The target is a DUF7000 domain-containing protein.

Target sequence: MHSIRKDMQEFHEQLRNGAIQRAYRALLSYMMELRIHFKNKYPDSSVSALYQGYMDMTYFAVSPPSLKQRDLKIAIVFNYEAFRFEAWLSGRNRDVNRKYWETFKDRKWPAYRVVTPAKGVDSIVECDLAQGFDLSDSDALTASIETGTNTFIKDIEGILT

Starting binder sequence: SDEDEILALIDQLNELLDRVEEGGEPLDRERVRDLLRRLVAVVRRAVSLGHRFNKMEVRQFVARLQGFHREYPDRVDEEIADILAELQVAVNQ

Backbone model:
Amino acid sequence: MHSIRKDMQEFHEQLRNGAIQRAYRALLSYMMELRIHFKNKYPDSSVSALYQGYMDMTYFAVSPPSLKQRDLKIAIVFNYEAFRFEAWLSGRNRDVNRKYWETFKDRKWPAYRVVTPAKGVDSIVECDLAQGFDLSDSDALTASIETGTNTFIKDIEGILT
Amino acid sequence: SDEDEILALIDQLNELLDRVEEGGEPLDRERVRDLLRRLVAVVRRAVSLGHRFNKMEVRQFVARLQGFHREYPDRVDEEIADILAELQVAVNQ
């Protein structure tokens, strides 16, 4: 049985040596630097503020003009449960999400997950960017995330033309 | 719909923040408080009724206003900060 008392005990046990706090601080600092990197390098794209979250997801969104005019954005996400970086195609509202899900739902994209609209689902298509990453090698990680994000955007744009 | 109202309120709030950041205008605090309270009410209603809405849009706005508060600490009063915290709790329920 899942109870808040057990959850609080587990939380305390995992916090004792400080490793979680140090890792979380490093991850948030990295995500902020990653956001700044995208903002500086892609001035024609709008870049949102970083959403820290509650250890569910931390993300910011990038909207190149081609996607922004369609009410679409790319979220660059750290997914805590999966423990990986992901890119999500997401629309402004559920109607936009359904419209573009209809466009992509029969597409054979082995590298991407086309996500069926449902309660609590904000993405249309998801891309794994990095897992098994090493924050101490942040330049390599950023290069990998950037390359994967740009490929993802190009693949999406190629279908929407 | 609740989603349309949420997004319209966010658009109006973003416009007020844009005027400060791009135009150098003072923040219209009364208007911000009014719009934020309305936004909290609609988000709470949508969550309680199980109505779908794009949570990422609300979360992006929360993050924007939090960053705005850090950059312009004299422009965002305690009441606005409290309502923003209520919004963050509401969207994550």

All structures and changes in binding described here come from prediction, not from measurement.

## Mutant 1

E57A ranks far worse than the starting design, which serves as the reference. Binder E57, on helix 3, forms a salt bridge with target K73 and rests against target R92. With alanine, the binder has no reliable placement, plausibly because a methyl group supplies neither the charge nor the reach.

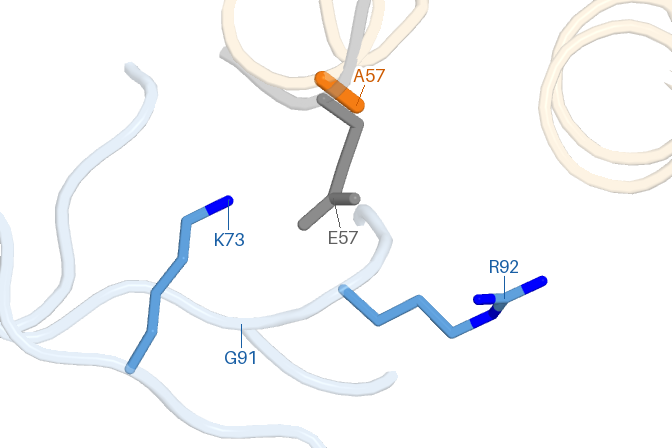
E57A beside target K73, G91 and R92, with the old side chain in gray, the new one in orange and target residues in blue. These views use one predicted model apiece and draw its polar contacts as dashes; the description keeps to bonds found in a majority of the models.

## Mutant 2

K55M with A63F, both on helix 3, is predicted to be severely damaging. In the reference, binder K55 only grazes target D122, while binder A63 sits against target A49 and Y51. No convincing complex emerges. Phenylalanine may be too large for the alanine's space, though the edits are not separated.

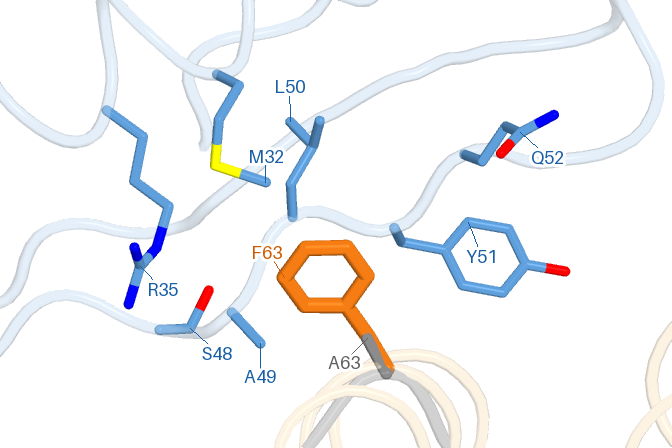
A63F laid onto the reference pose, near target R35, S48, A49 and Y51.

## Mutant 3

K55Y with R59Y is expected to give a weaker binder. Binder position 55 still just brushes target D122. At binder position 59, also on helix 3, tyrosine keeps the packing against target Y51 and Y59 but loses the salt bridge to target D56, a possible cause of the drop. Binder E57 and A63 also slip off target R92 and Y51, respectively.

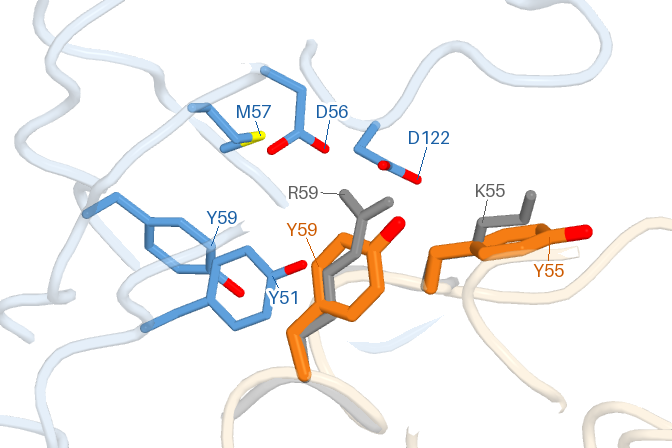
R59Y and K55Y with target Y51, D56, Y59 and D122.

## Mutant 4

Q60D is predicted to be tolerated, ranking about level, and is not kept. On helix 3, binder Q60 lies against target S48, Y59 and K73. Aspartate replaces that packing with a hydrogen bond to target Y59 and a salt bridge to target K73. The cost of stripping water from a carboxylate may cancel these gains.

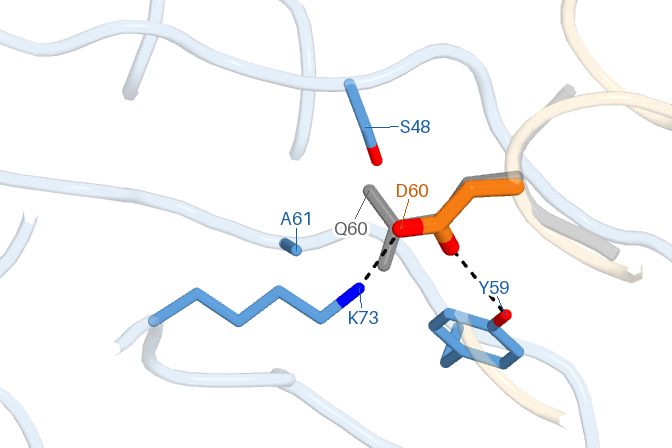
Q60D among target S48, Y59, A61 and K73.

## Mutant 5

R64F ranks about the same as the reference, which stays. Either side chain at this helix 3 position only skims target A49, so its chemistry probably matters little to the interface.

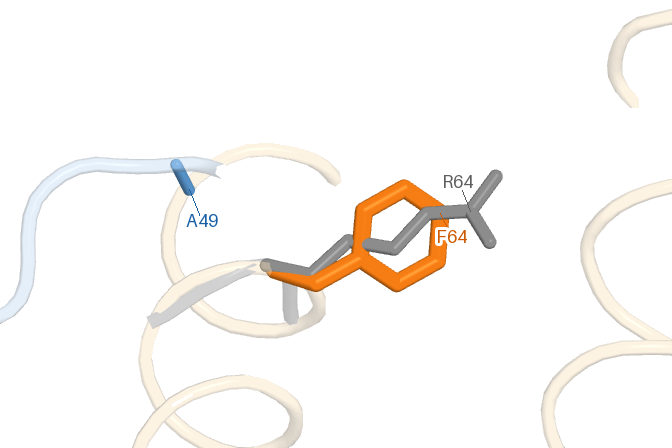
R64F and target A49.

## Mutant 6

K55R is predicted to be neutral and is not carried forward. Arginine preserves both the positive charge and the marginal contact with target D122. Binder R52 now lies near the like-charged target R94, without an evident net penalty.

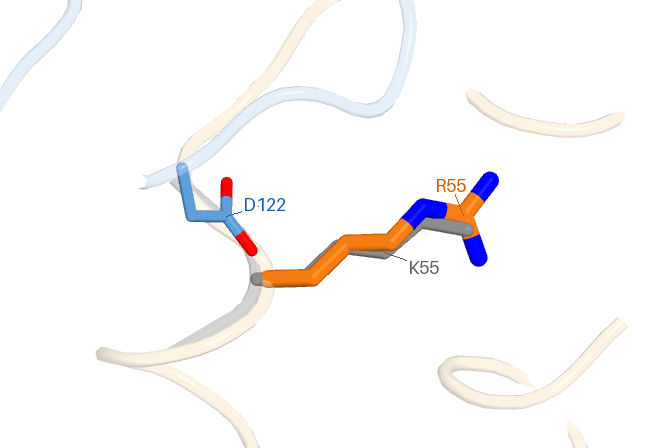
K55R and target D122.

## Mutant 7

Together, E3L, L7R and N92G rank far worse. In the reference, binder E3 and L7 on helix 1 cover target R92, N93 and R94, with E3 hydrogen-bonding to the R94 backbone. Binder N92, on helix 4, hydrogen-bonds to target Y51 and touches target Y54. The mutant cannot be placed with confidence. Added positive charge near the target arginines and the lost helix 4 side chain could both contribute.

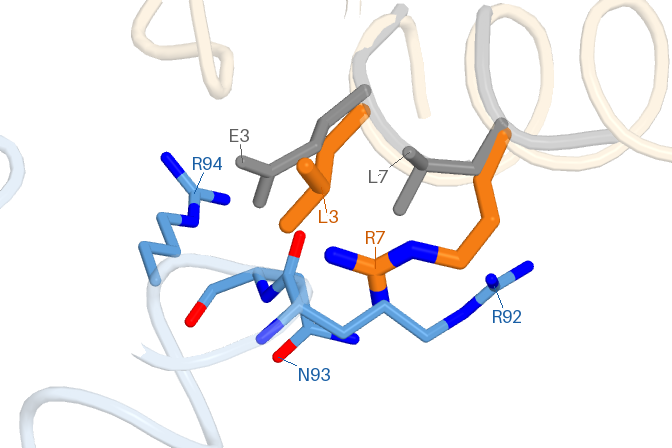
L7R and E3L laid onto the reference pose, by target R92, N93 and R94.

## Mutant 8

A much weaker binder is expected from E3Y, K55N and M56L. Binder M56, on helix 3, nestles against target Y59, W88 and D122, and branched leucine may fit there less well than flexible methionine. However, binder E3, which contacts target N93 and R94, changes too, and the mutant's binding mode is too uncertain to assign blame.

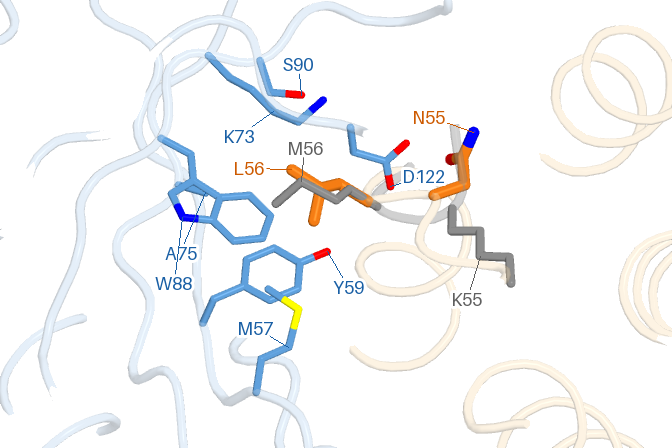
M56L and K55N with target Y59, K73, W88 and D122.

## Mutant 9

E3T with Q88Y is predicted to be highly damaging. The edits replace binder E3, which lies along target N93 and R94, and binder Q88, which meets target Y54 from helix 4. No dependable bound arrangement results, so the contacts cannot show which edit matters more.

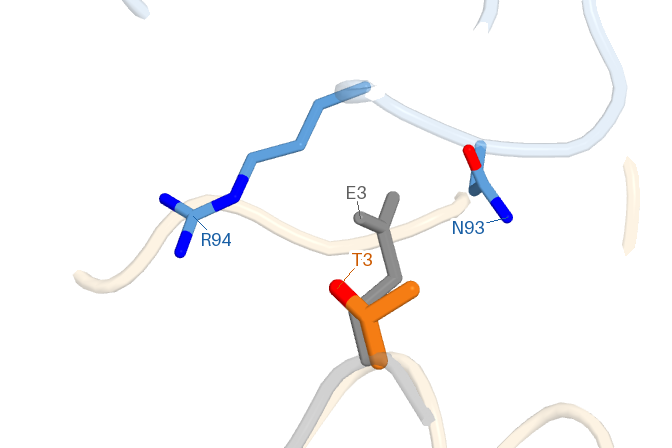
E3T beside target N93 and R94.

## Mutant 10

Q60I is predicted to be advantageous and becomes the reference. Isoleucine touches target S48, Y59 and K73, as glutamine does. Nearby, binder M56 gains packing against target K73 and A75, and its backbone hydrogen bond moves from target Y59 to D122. Since aspartate merely matches glutamine, a nonpolar side chain may better suit the tyrosine ring and the lysine's hydrocarbon stem.

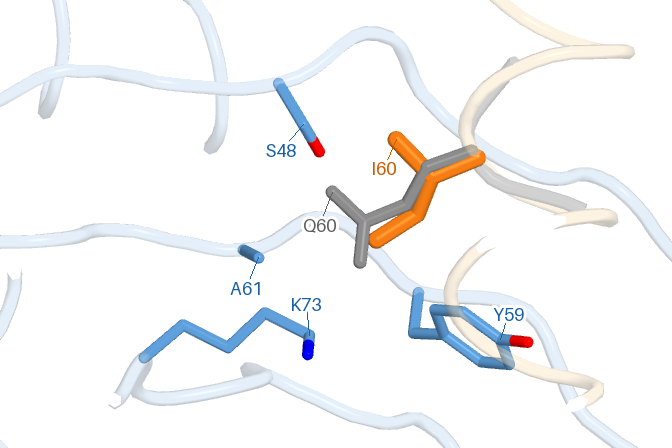
Q60I among target S48, Y59, A61 and K73.

## Mutant 11

The combination of D11P, R52N and N54Q ranks worse than the new reference. In the binder's loop, N52 removes a positive charge near target R94 and R98, while Q54 adds hydrogen bonds to target S90, N97 and the D122 backbone. On helix 1, however, proline gives up binder D11's salt bridge to target R92. That loss, or proline's tendency to disrupt helices, may outweigh the new loop contacts.

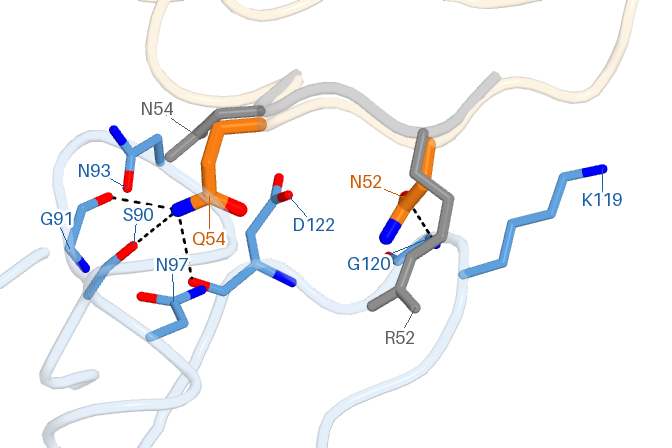
N54Q and R52N with target S90, N97, K119, G120 and D122.

## Mutant 12

R52D with N54Q is expected to give a stronger binder, and both edits join the reference. Binder R52 sits near the positive target R94 and R98, whereas D52 forms a salt bridge with R94 and hydrogen-bonds to the target G120 backbone. Binder N54 bonds to the backbone of target G91 and R92; the longer Q54 bonds to target S90, R94 and N97 and the backbone of G91 and D122. Matched charge and extra reach may both help, but neither edit is tested alone.

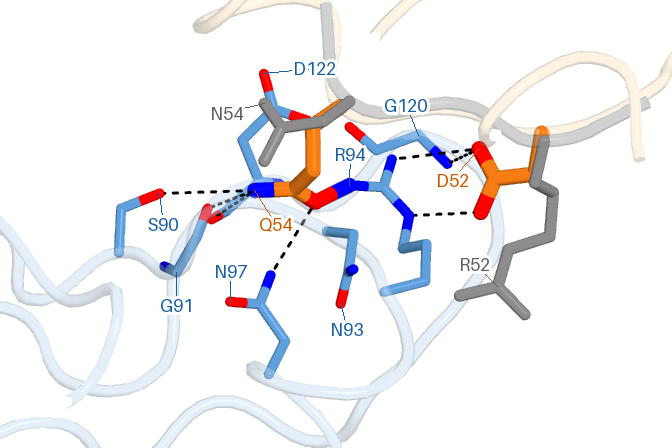
N54Q and R52D with target S90, G91, R94, N97 and D122.

## Mutant 13

F53Y, Q54W and V89M together rank far worse. Binder Y53 now lies against target R94, N97 and V121, and position 89 on helix 4 still hardly reaches target Y54. Binder W54 makes no lasting contact, and the backbones of binder K55 and M56 lose their hydrogen bonds to target D122. Losing the polar network around the glutamine is the likeliest explanation.

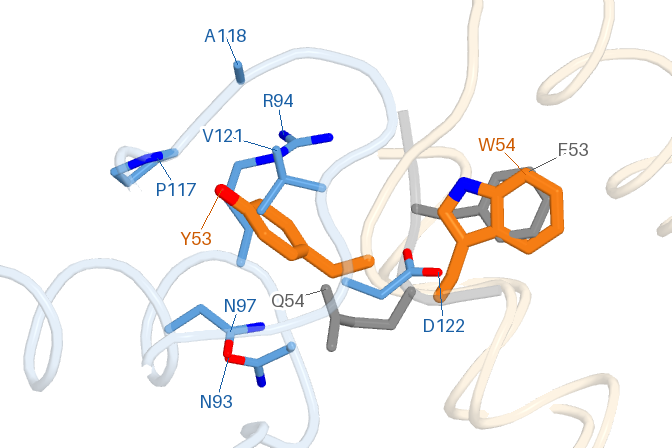
Q54W and F53Y with target N93, R94, N97, V121 and D122.

## Mutant 14

Combining L7D, D52W and M56Y is predicted to be very damaging. The edits remove a leucine resting on target R92, the charge paired with target R94, and the methionine lodged among target Y59, K73, A75 and W88. With no trustworthy model of the complex, any of these could be responsible.

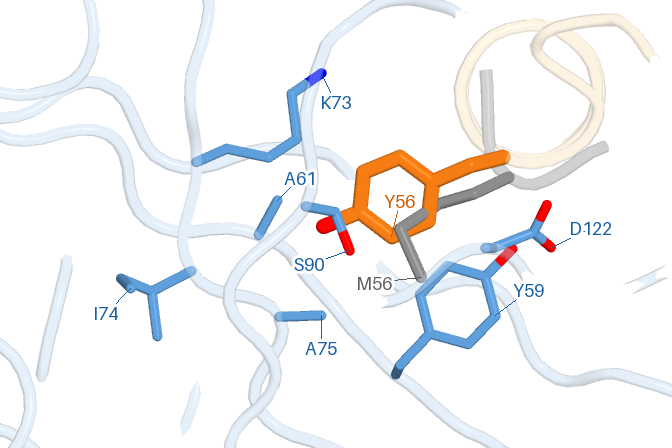
M56Y among target Y59, K73, A75 and D122.

## Mutant 15

R59Y alone ranks worse. In the current reference, binder R59 hydrogen-bonds to target Y51 and lies against target Y51 and Y59. Tyrosine retains only the Y51 packing, and binder N92 switches its hydrogen bond from target Y51 to Y54. A rigid ring seems less able than arginine to span both target tyrosines here.

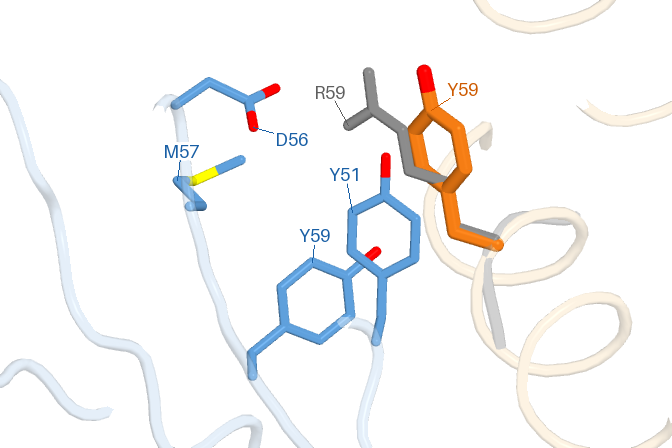
R59Y near target Y51, D56, M57 and Y59.

## Mutant 16

With R59F, the binder is expected to be weaker. Phenylalanine also touches only target Y51, with no hydrogen bond. Both aromatic replacements fall short, suggesting that this site near target D56 prefers arginine's length, charge and hydrogen-bond donors.

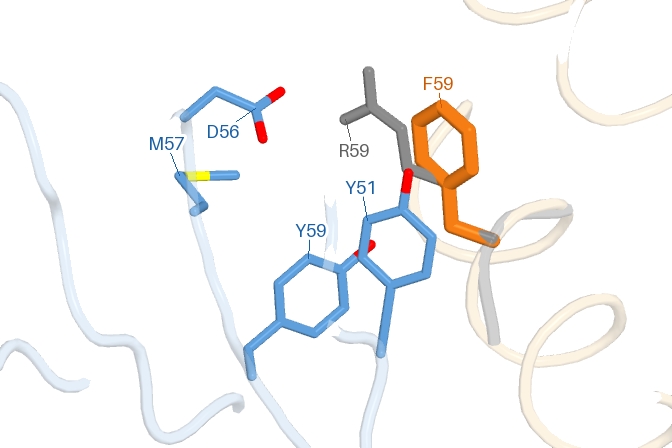
R59F near target Y51, D56, M57 and Y59.

## Mutant 17

M56Y with E57Q ranks far worse. Binder Y56 keeps most of methionine's neighbours but loses target W88. Binder Q57 hydrogen-bonds to the target R92 backbone but forms no salt bridge with target K73, and binder I60 loses touch with that lysine too. The result echoes E57A, although tyrosine's bulk may also hurt.

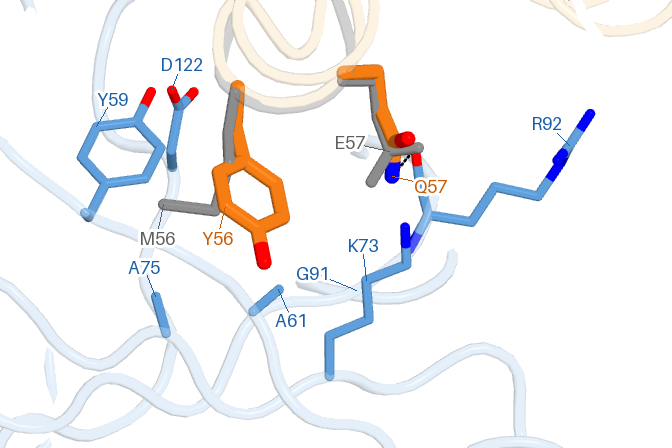
M56Y and E57Q with target Y59, K73, A75, R92 and D122.

## Mutant 18

G67E, E78Q and Q88D are predicted to be advantageous together and are kept. On helix 3, binder E67 forms a salt bridge with target R35 and touches target A49, where glycine makes no stable contact. On helix 4, binder D88 extends glutamine's hydrogen bonding and packing with target Y54 to target Y51 as well, while position 78 stays out of contact. Binder V62 gains packing against target Y51, and binder R59 loses its hydrogen bond there. The benefit probably comes from G67E, Q88D or both.

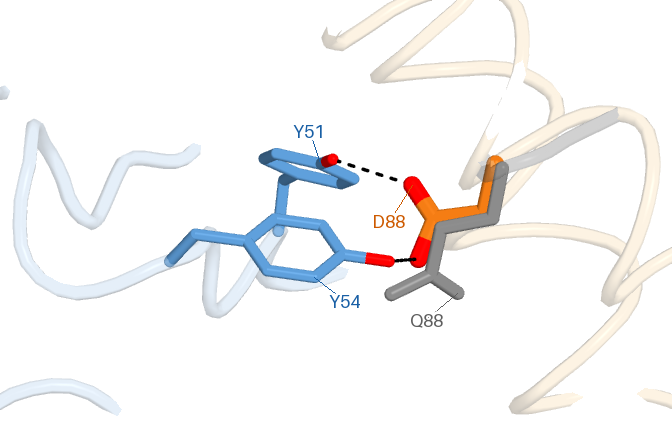
Q88D beside target Y51 and Y54.

## The resulting design

The best design carries R52D, N54Q, Q60I, G67E, E78Q and Q88D. It ranks far better than the start, and its interface is predicted with confidence.

Final sequence: SDEDEILALIDQLNELLDRVEEGGEPLDRERVRDLLRRLVAVVRRAVSLGHDFQKMEVRIFVARLQEFHREYPDRVDQEIADILAELDVAVNQ

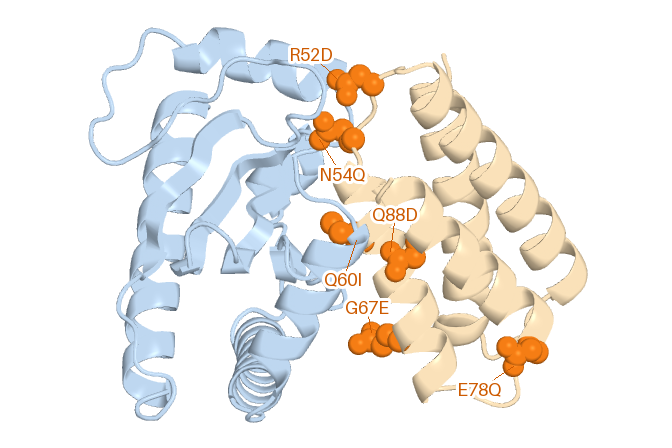
The whole final complex, with the target in pale blue, the binder in pale orange and side chains that differ from the start as orange spheres.

## What the target wants

The predictions favor an interface centred on binder helix 3: methionine at 56 against target Y59 and W88, glutamate at 57 for target K73, arginine at 59 across target Y51, D56 and Y59, and nonpolar isoleucine at 60. Single edits support the choices at 57, 59 and 60; the other preferences are inferred from combined edits.

In the binder's loop, they favor aspartate at 52 facing target R94 and glutamine at 54 for hydrogen bonding. Around this core, they favor keeping binder E3, L7 and D11 along target R92 to R94, a small side chain at 63, an acid at 67 for target R35, and polar binder D88 and N92 against target Y51 and Y54. Binder positions 55 and 64 tolerate the single edits tried, without gain.

The predictions disfavor neutralizing binder position 57 or placing aromatic rings at 59. Less certainly, they argue against replacing M56, adding bulk at 54 or 63, putting proline in helix 1, and facing the target's arginines with positive charge.